Design review of a nanobody against an NAD-dependent DNA ligase

The target is the NAD-dependent DNA ligase of Candidatus Liberibacter solanacearum.

Target sequence, possibly a single domain: MTDFNTKLHNHLCSRGNLGNPLTDKERRQLKSLLKFEAKFLPTPRQLLKIINDFKPVSQLSFWEALIETEYLTKIVLHHRRWYYRLSDETPLLDADYDKIEIRIIKLAEHFPELYSLAHPIISEVGY

Starting nanobody, numbered sequentially along the chain: DVQLQASGGGSVQAGGSLRLSCVASQNASSLSLVGWYRQVPGSQRERVALILGGRIQYAGSVEGRFTISRDNAKNSIYLQMNNLKPEDSAVYYCRALKDTFYWGQGTQVTVSS

The two are predicted to dock like this:
């Protein structure tokens, strides 16, 4: 596996400071993969509806909260890779992504068992 | 709207101690997440310690040396930092969650060898 493939894998799967900046070629490859990943995520319009339809956390079963935590964490991490690794261009306003991050934190507050799933969002700011 | 005022930073020799304080403008018991984060120039802010749902979490690099606490009667969140190392030098920020995220102004901690 080439150094580029290792670097790309780290940017897709890892969090935190990843060391050396991406070359232009690496940035294009990462961007292409993020566009592919986006096919499996809600559209911006769908995501705004999800945000607006959030049920109070106290009304969720543990299993509903688990599903929300897993799903929402992937969405936020996808957004962070666009914003912090590639460019300032994102599909939604920062305030809308903040609402998703807040939701994840509230889920982990109410259901402490979910902290390990939410840990990347809680512990790392700006990645 | 919550205002957070951080203080207690300063310069200290390695092995020394500092106590950071963060005073909230509103009833601190209504804050769901409270914590301390730090930032070195050119890096992202990283978690140092937090309290969420009654649970305390520390970054591995500070566990056993730092203690986070809160005093709801004083609307205050504290970070006791013992056995300080040069790698602990950073701007420290307190953070709280209520309706949205709130950040305090940074307080500089400088640890010389």
């Amino acid at each position: 596996m080439t150094d580029f493939n290792t670097k790309l894998h780290n940017h897709l799967c890892s969090r935190g400071n990843l060391g050396n900046p991406l070359t232009d070629k690496e940035r294009r490859q990462l961007k292409s993969l993020l566009k592919f990943e986006a096919k499996f995520l809600p559209t911006p319009r769908q995501l705004l509806k999800i945000i607006n339809d959030f049920k109070p956390v106290s009304q969720l079963s543990f299993w509903e909260a688990l599903i929300e935590t897993e799903y929402l964490t992937k969405i936020v991490l996808h957004h962070r890779r666009w914003y912090y690794r590639l460019s300032d261009e994102t599909p939604l306003l920062d305030a809308d992504y903040d609402k998703i991050e807040i939701r994840i934190i509230k889920l982990a507050e109410h259901f402490p068992e979910l902290y390990s799933l939410a840990h990347p969002i809680i512990s790392e700011v700006g990645y | 709207d919550v205002q957070l005022q951080a203080s207690g930073g300063g310069s200290v020799q390695a092995g020394g101690s500092l106590r950071l304080s963060c005073v909230a403008s509103q009833n601190a018991s209504s804050l769901s997440l409270v914590g301390w984060y730090r930032q070195v120039p050119g890096s992202q802010r990283e978690r140092v310690a937090l309290i969420l749902g009654g649970r305390i979490q520390y970054a591995g690099s500070v566990e056993g040396r730092f203690t986070i606490s809160r005093d709801n009667a004083k609307n205050s969140i504290y970070l006791q930092m013992n056995n300080l190392k040069p790698e602990d030098s950073a701007v420290y920020y307190c953070r709280a969650l209520k309706d949205t995220f709130y950040w305090g102004q940074g307080t500089q901690v400088t640890v010389s060898s």

All structures and outcomes here come from comparing computed predictions, and none is measured.

Predicted binding by the L52H/T100I mutant surpasses that of the starting design. In CDR2, L52 lies against target I105, E109, Y115 and I122. Histidine stays against E109 and I122 and adds a hydrogen bond to E109, which suggests that a polar ring suits this partly acidic patch. CDR3 position 100 only grazes target I102, before and after. The pose shifts, bringing binder Q44 onto target Y83 and breaking the hydrogen bond from binder R55 to the backbone of target P112. Both edits enter the template, the best design so far, on which each new mutant is built.

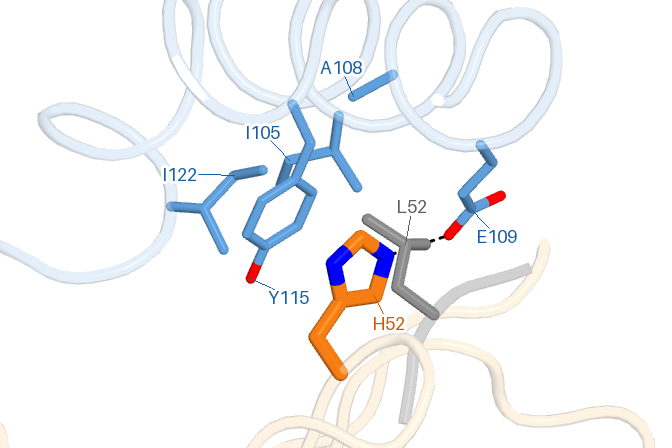
L52H, with the old side chain in gray, the new one in orange and target I105, A108, E109, Y115 and I122 in blue. Dashes in these pictures mark polar contacts in a single prediction; some don't hold up in repeat predictions, and the text doesn't count them.

With L50S/R55W, modelled binding worsens. In CDR2, the short serine gives up most of the leucine's contact with target S123, while the tryptophan keeps the arginine's contact with target Y115 and also reaches H119. Binder Q44 no longer rests on target Y83. The loss cannot be assigned to either edit, and neither is kept.

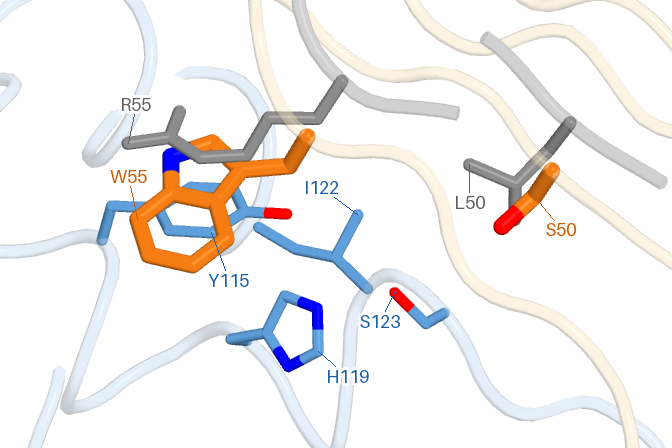
R55W and L50S with target Y115, H119, I122 and S123.

Next to the template, the H52I/I100G mutant is predicted to bind the target far worse. It has no reliable pose, so its contacts are unknown. Isoleucine cannot make the histidine's hydrogen bond to target E109, and glycine may loosen CDR3. Either could contribute.

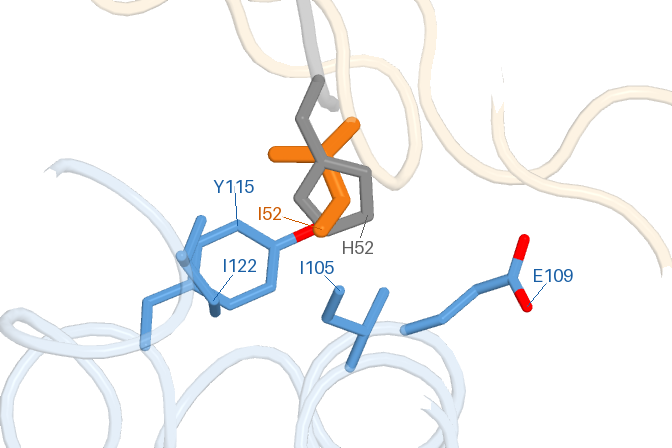
H52I with target I105, E109, Y115 and I122.

Should the binder carry R55K, its affinity is expected to hold steady. Lysine lies against target Y115 as arginine does, so one long, positive side chain seems to stand in for the other in this setting. The template keeps R55.

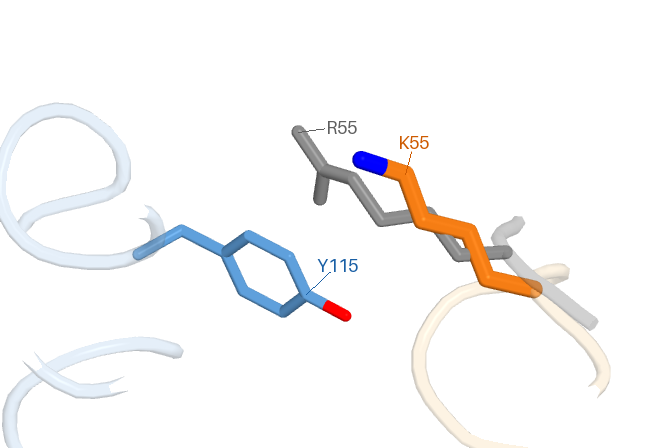
R55K beside target Y115.

Computed binding by the R95N/F101Y mutant resembles that of the template. In CDR3, R95 only brushes target E101, and asparagine makes no lasting contact. Binder F101 sits against target D98, E101, I102 and I105, while tyrosine trades the I105 contact for a hydrogen bond to E101. A gain and a loss may be cancelling, and the template is unchanged.

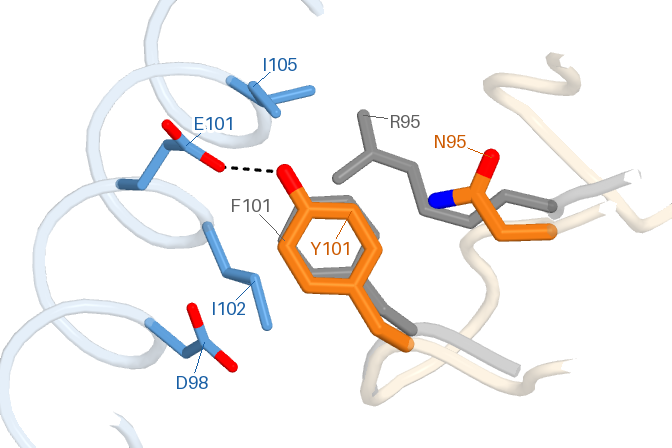
F101Y and R95N with target D98, E101, I102 and I105.

With F101Y alone, predicted binding improves. The ring still meets target D98, E101 and I102, and the added hydroxyl offers the hydrogen bond to E101. That apparently outweighs the contacts with target I105 that both this ring and binder L33 lose. The comparison also implies that R95N offsets the gain in the previous mutant. F101Y joins the template.

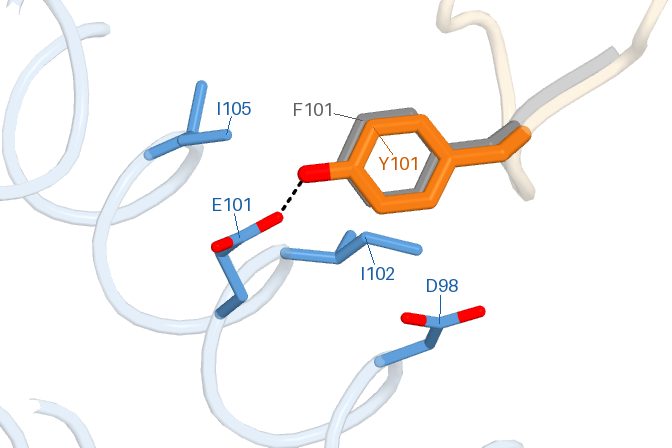
F101Y with target D98, E101, I102 and I105.

Compared with the template, the Q57D/L97T mutant is modelled to bind better. In CDR2, Q57 rests on target S123, whereas aspartate hydrogen bonds to target Y115. In CDR3, L97 spans target I102, I105 and K106, and the smaller threonine keeps only I102. The binder settles differently, with L33 back on target I105 and framework Y37 hydrogen bonding to target E124. Framework R47 loses a salt bridge to target E101 but escapes the like charge of target R80. The gain may come from this rearrangement as a whole, and both edits are carried forward.

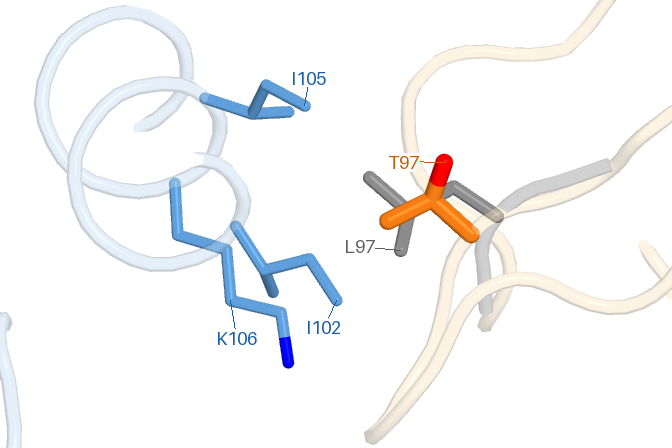
L97T with target I102, I105 and K106.

If the binder carries G53S/R55K, its predicted affinity falls sharply. In the template, CDR2 residue G53 makes no stable contact and R55 leans on target Y115, but the mutant cannot be placed with confidence. R55K alone is neutral on an earlier template, so the cause could be the serine, the pairing or the changed background. The contacts do not settle it.

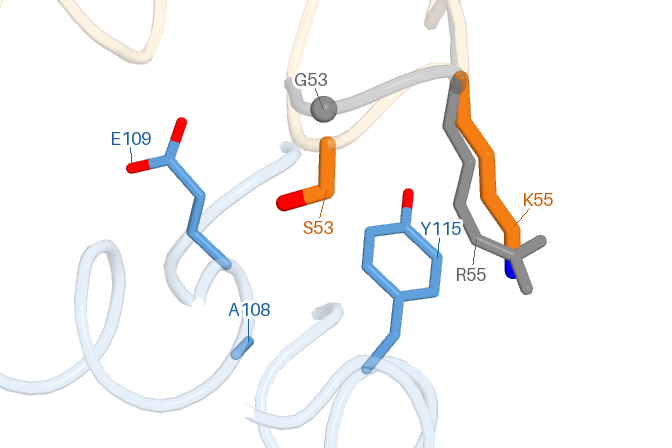
G53S and R55K laid onto the template's pose, with target A108, E109 and Y115.

Modelled binding by the T97L/Y101D mutant trails that of the template by a wide margin. No dependable pose emerges. Leucine restores the starting residue beside target I102, while aspartate removes the aromatic ring and would set a negative charge near target D98 and E101. Lost packing and repulsion are plausible causes, though the reversion may also cost something.

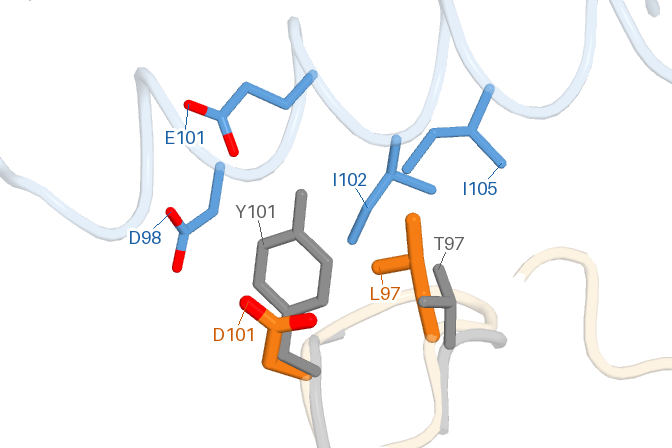
Y101D and T97L laid onto the template's pose, with target D98, E101, I102 and I105.

With R55P/Y101R, computed binding worsens greatly, and the placement of the binder becomes uncertain. Arginine might seem a match for acidic target D98 and E101, but it lacks the ring that tyrosine lays against target I102 and I105. Proline, meanwhile, removes the long side chain that meets target Y115 and may distort CDR2.

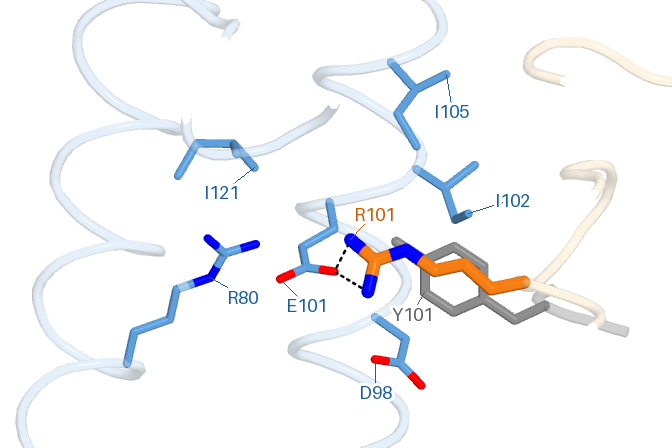
Y101R with target R80, D98, E101, I102, I105 and I121.

Beside the template, the R55T/Y101E mutant is expected to bind much worse. It yields no trustworthy complex. Like aspartate, glutamate would face target D98 and E101 with the same charge as theirs, and threonine may be too short to reach target Y115.

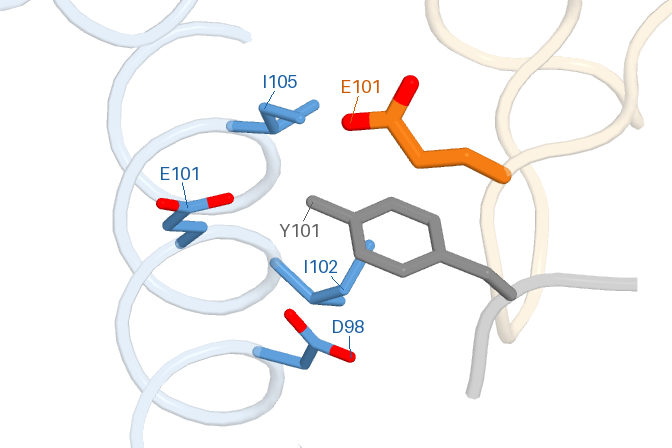
Y101E with target D98, E101, I102 and I105.

Should the binder carry G53L/Y101I, its modelled affinity drops steeply, again without a settled pose. Isoleucine is hydrophobic but has neither the flat ring nor the hydroxyl that bonds to target E101. Leucine adds bulk at a glycine with no steady contact to build on, and it could strain CDR2.

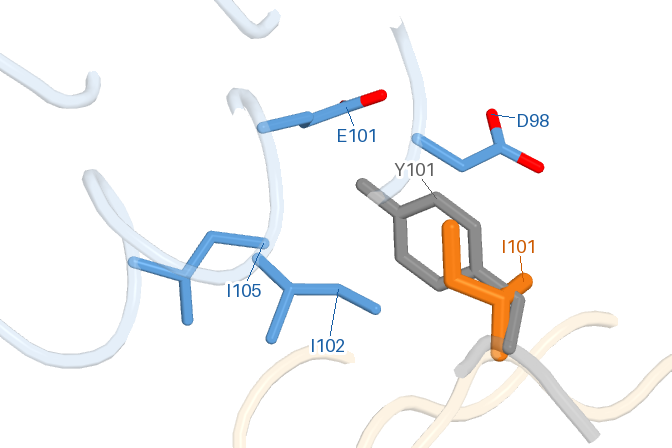
Y101I with target D98, E101, I102 and I105.

Predicted binding by the L33A/R95E mutant falls far short of the template's. Only the old contacts can be read, because the mutant's position is unresolved. In CDR1, L33 covers target I105 and I122, which alanine would struggle to reach. Binder R95 forms a salt bridge with target E124 in this template, and glutamate would turn that attraction into repulsion.

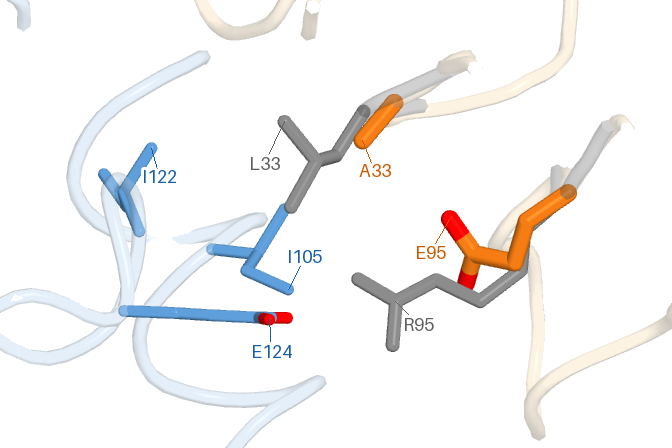
L33A and R95E laid onto the template's pose, with target I105, I122 and E124.

With D99E/I100Y, binding is predicted to worsen. Both CDR3 positions skim target I102 before and after, and position 99 loses a faint contact with target K106. The larger change is at target E124, which loses its hydrogen bond and packing with binder Y37 and its salt bridge with binder R95. Edits at the rim can apparently disturb contacts elsewhere, perhaps by reshaping the loop.

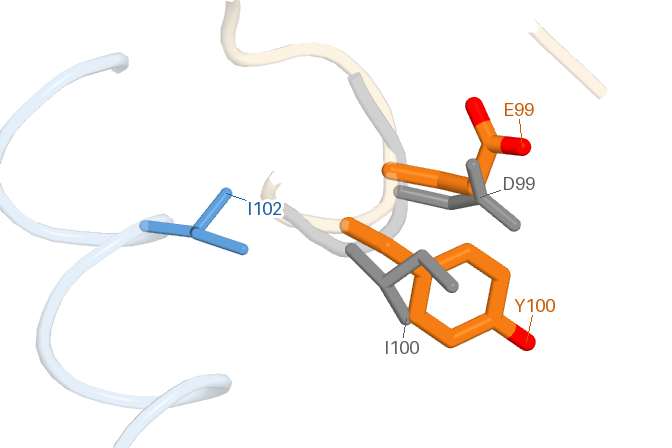
D99E and I100Y beside target I102.

Relative to the template, the L33W/Y101W mutant is computed to bind far worse. No convincing pose is found. Tryptophan may be too large for the space binder L33 fills against target I105 and I122, and at position 101 it keeps an aromatic face but drops the hydroxyl that bonds to target E101.

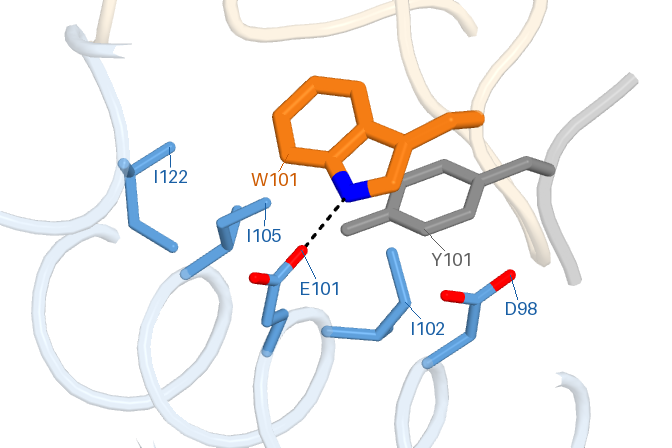
Y101W with target D98, E101, I102, I105 and I122.

If the binder carries R55K/R95S, its expected affinity falls a long way. Lysine preserves the contact with target Y115, but serine cannot keep the salt bridge to target E124. Binder Y37 also lets go of E124, and a new contact between binder R47 and target S123 does not compensate. Given the earlier neutral result for R55K, R95S is the likelier cause.

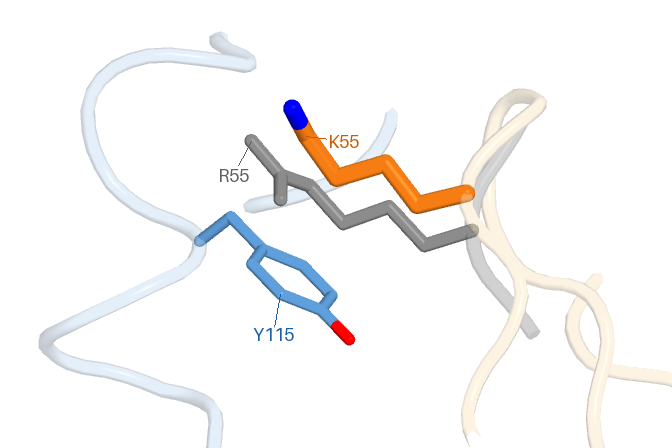
R55K with target Y115.

Computed binding by the L50S/G53S mutant exceeds that of the template. Position 50 exchanges packing on target S123 for a light touch on I122, and S53 just reaches target E109, where glycine has no steady contact. Elsewhere, binder S32 gains contact with target K106 and binder R47 with target S123, so the benefit may be indirect. Each edit appears in an earlier losing pair, which shows why a failed pair does not rule out its members. Both enter the template.

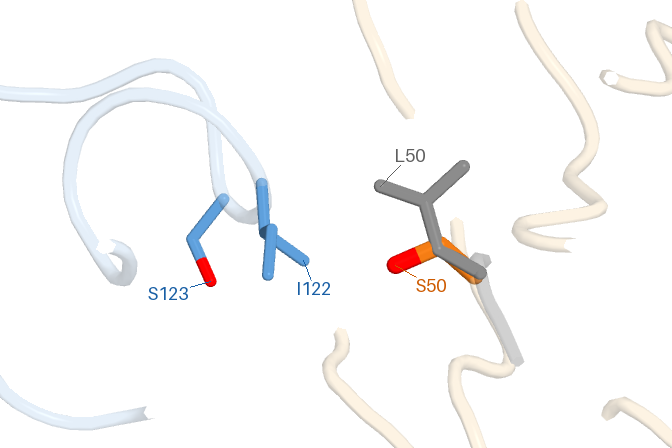
L50S with target I122 and S123.

With L33I/I100L, modelled binding worsens greatly. Isoleucine at position 33 holds target I105 but loses I122, while position 100 still only grazes target I102. Binder S32 switches from packing against target K106 to hydrogen bonding with it. The lost I122 contact suggests that leucine's shape matters at position 33, although the edits are not separated.

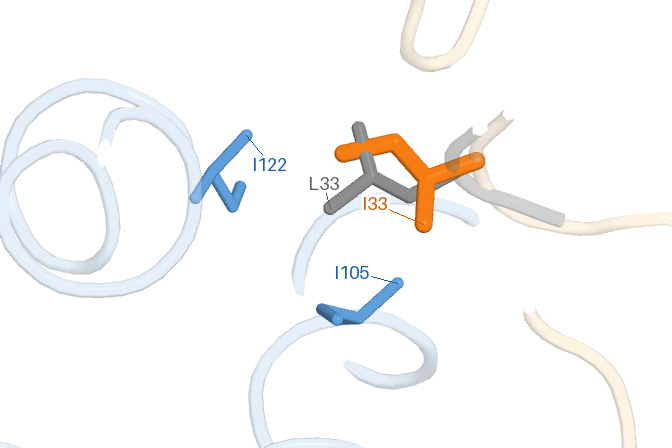
L33I with target I105 and I122.

Next to the template, the H52L/R55E mutant is predicted to bind much worse, and it has no credible pose. In this template H52 hydrogen bonds to the backbone of target I105 and nestles against A108, E109 and I122. A leucine side chain cannot supply that bond. Glutamate reverses the charge beside target Y115, which may add to the loss.

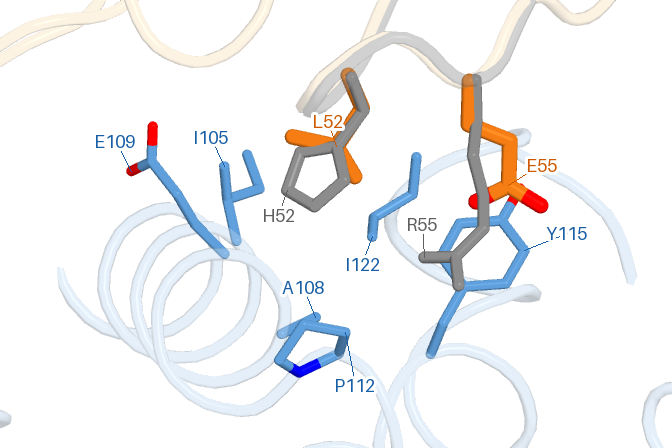
H52L and R55E laid onto the template's pose, with target I105, A108, E109, P112, Y115 and I122.

The best design overall carries L50S/L52H/G53S/Q57D/L97T/T100I/F101Y. It is predicted to bind far better than the starting nanobody, and its interface is modelled with confidence.

Final sequence: DVQLQASGGGSVQAGGSLRLSCVASQNASSLSLVGWYRQVPGSQRERVASIHSGRIDYAGSVEGRFTISRDNAKNSIYLQMNNLKPEDSAVYYCRATKDIYYWGQGTQVTVSS

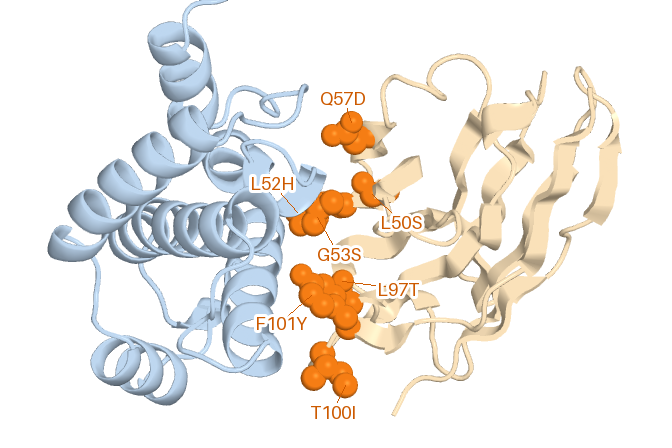
The whole final complex, with the target in pale blue, the binder in pale orange and the side chains that differ from the start as orange spheres.

The predictions favor a binder that covers the target's helical I102, I105 and I122 and offers polar partners to the acidic residues around them. The clearest preference, isolated by a single edit, is tyrosine at binder position 101, with its ring against target D98, I102 and I105 and a hydrogen bond to E101. Paired edits point to histidine at 52, bonding to the backbone of target I105 beside E109, to leucine at 33, spanning target I105 and I122, and to arginine at 95, holding target E124 together with binder Y37.

Around that core, the favored design has aspartate at 57, which ends up hydrogen bonded to target S123, and threonine at 97 against target I102. It also has small serines at 50 and 53 and a long, positive side chain at 55 against target Y115. The predictions argue against charged, aliphatic or larger residues at 101, aliphatic residues at 52, a change of size or branching at 33, and CDR3 edits that release target E124. Most of these cautions rest on paired edits, so they are firmer for the combinations tried than for any one substitution.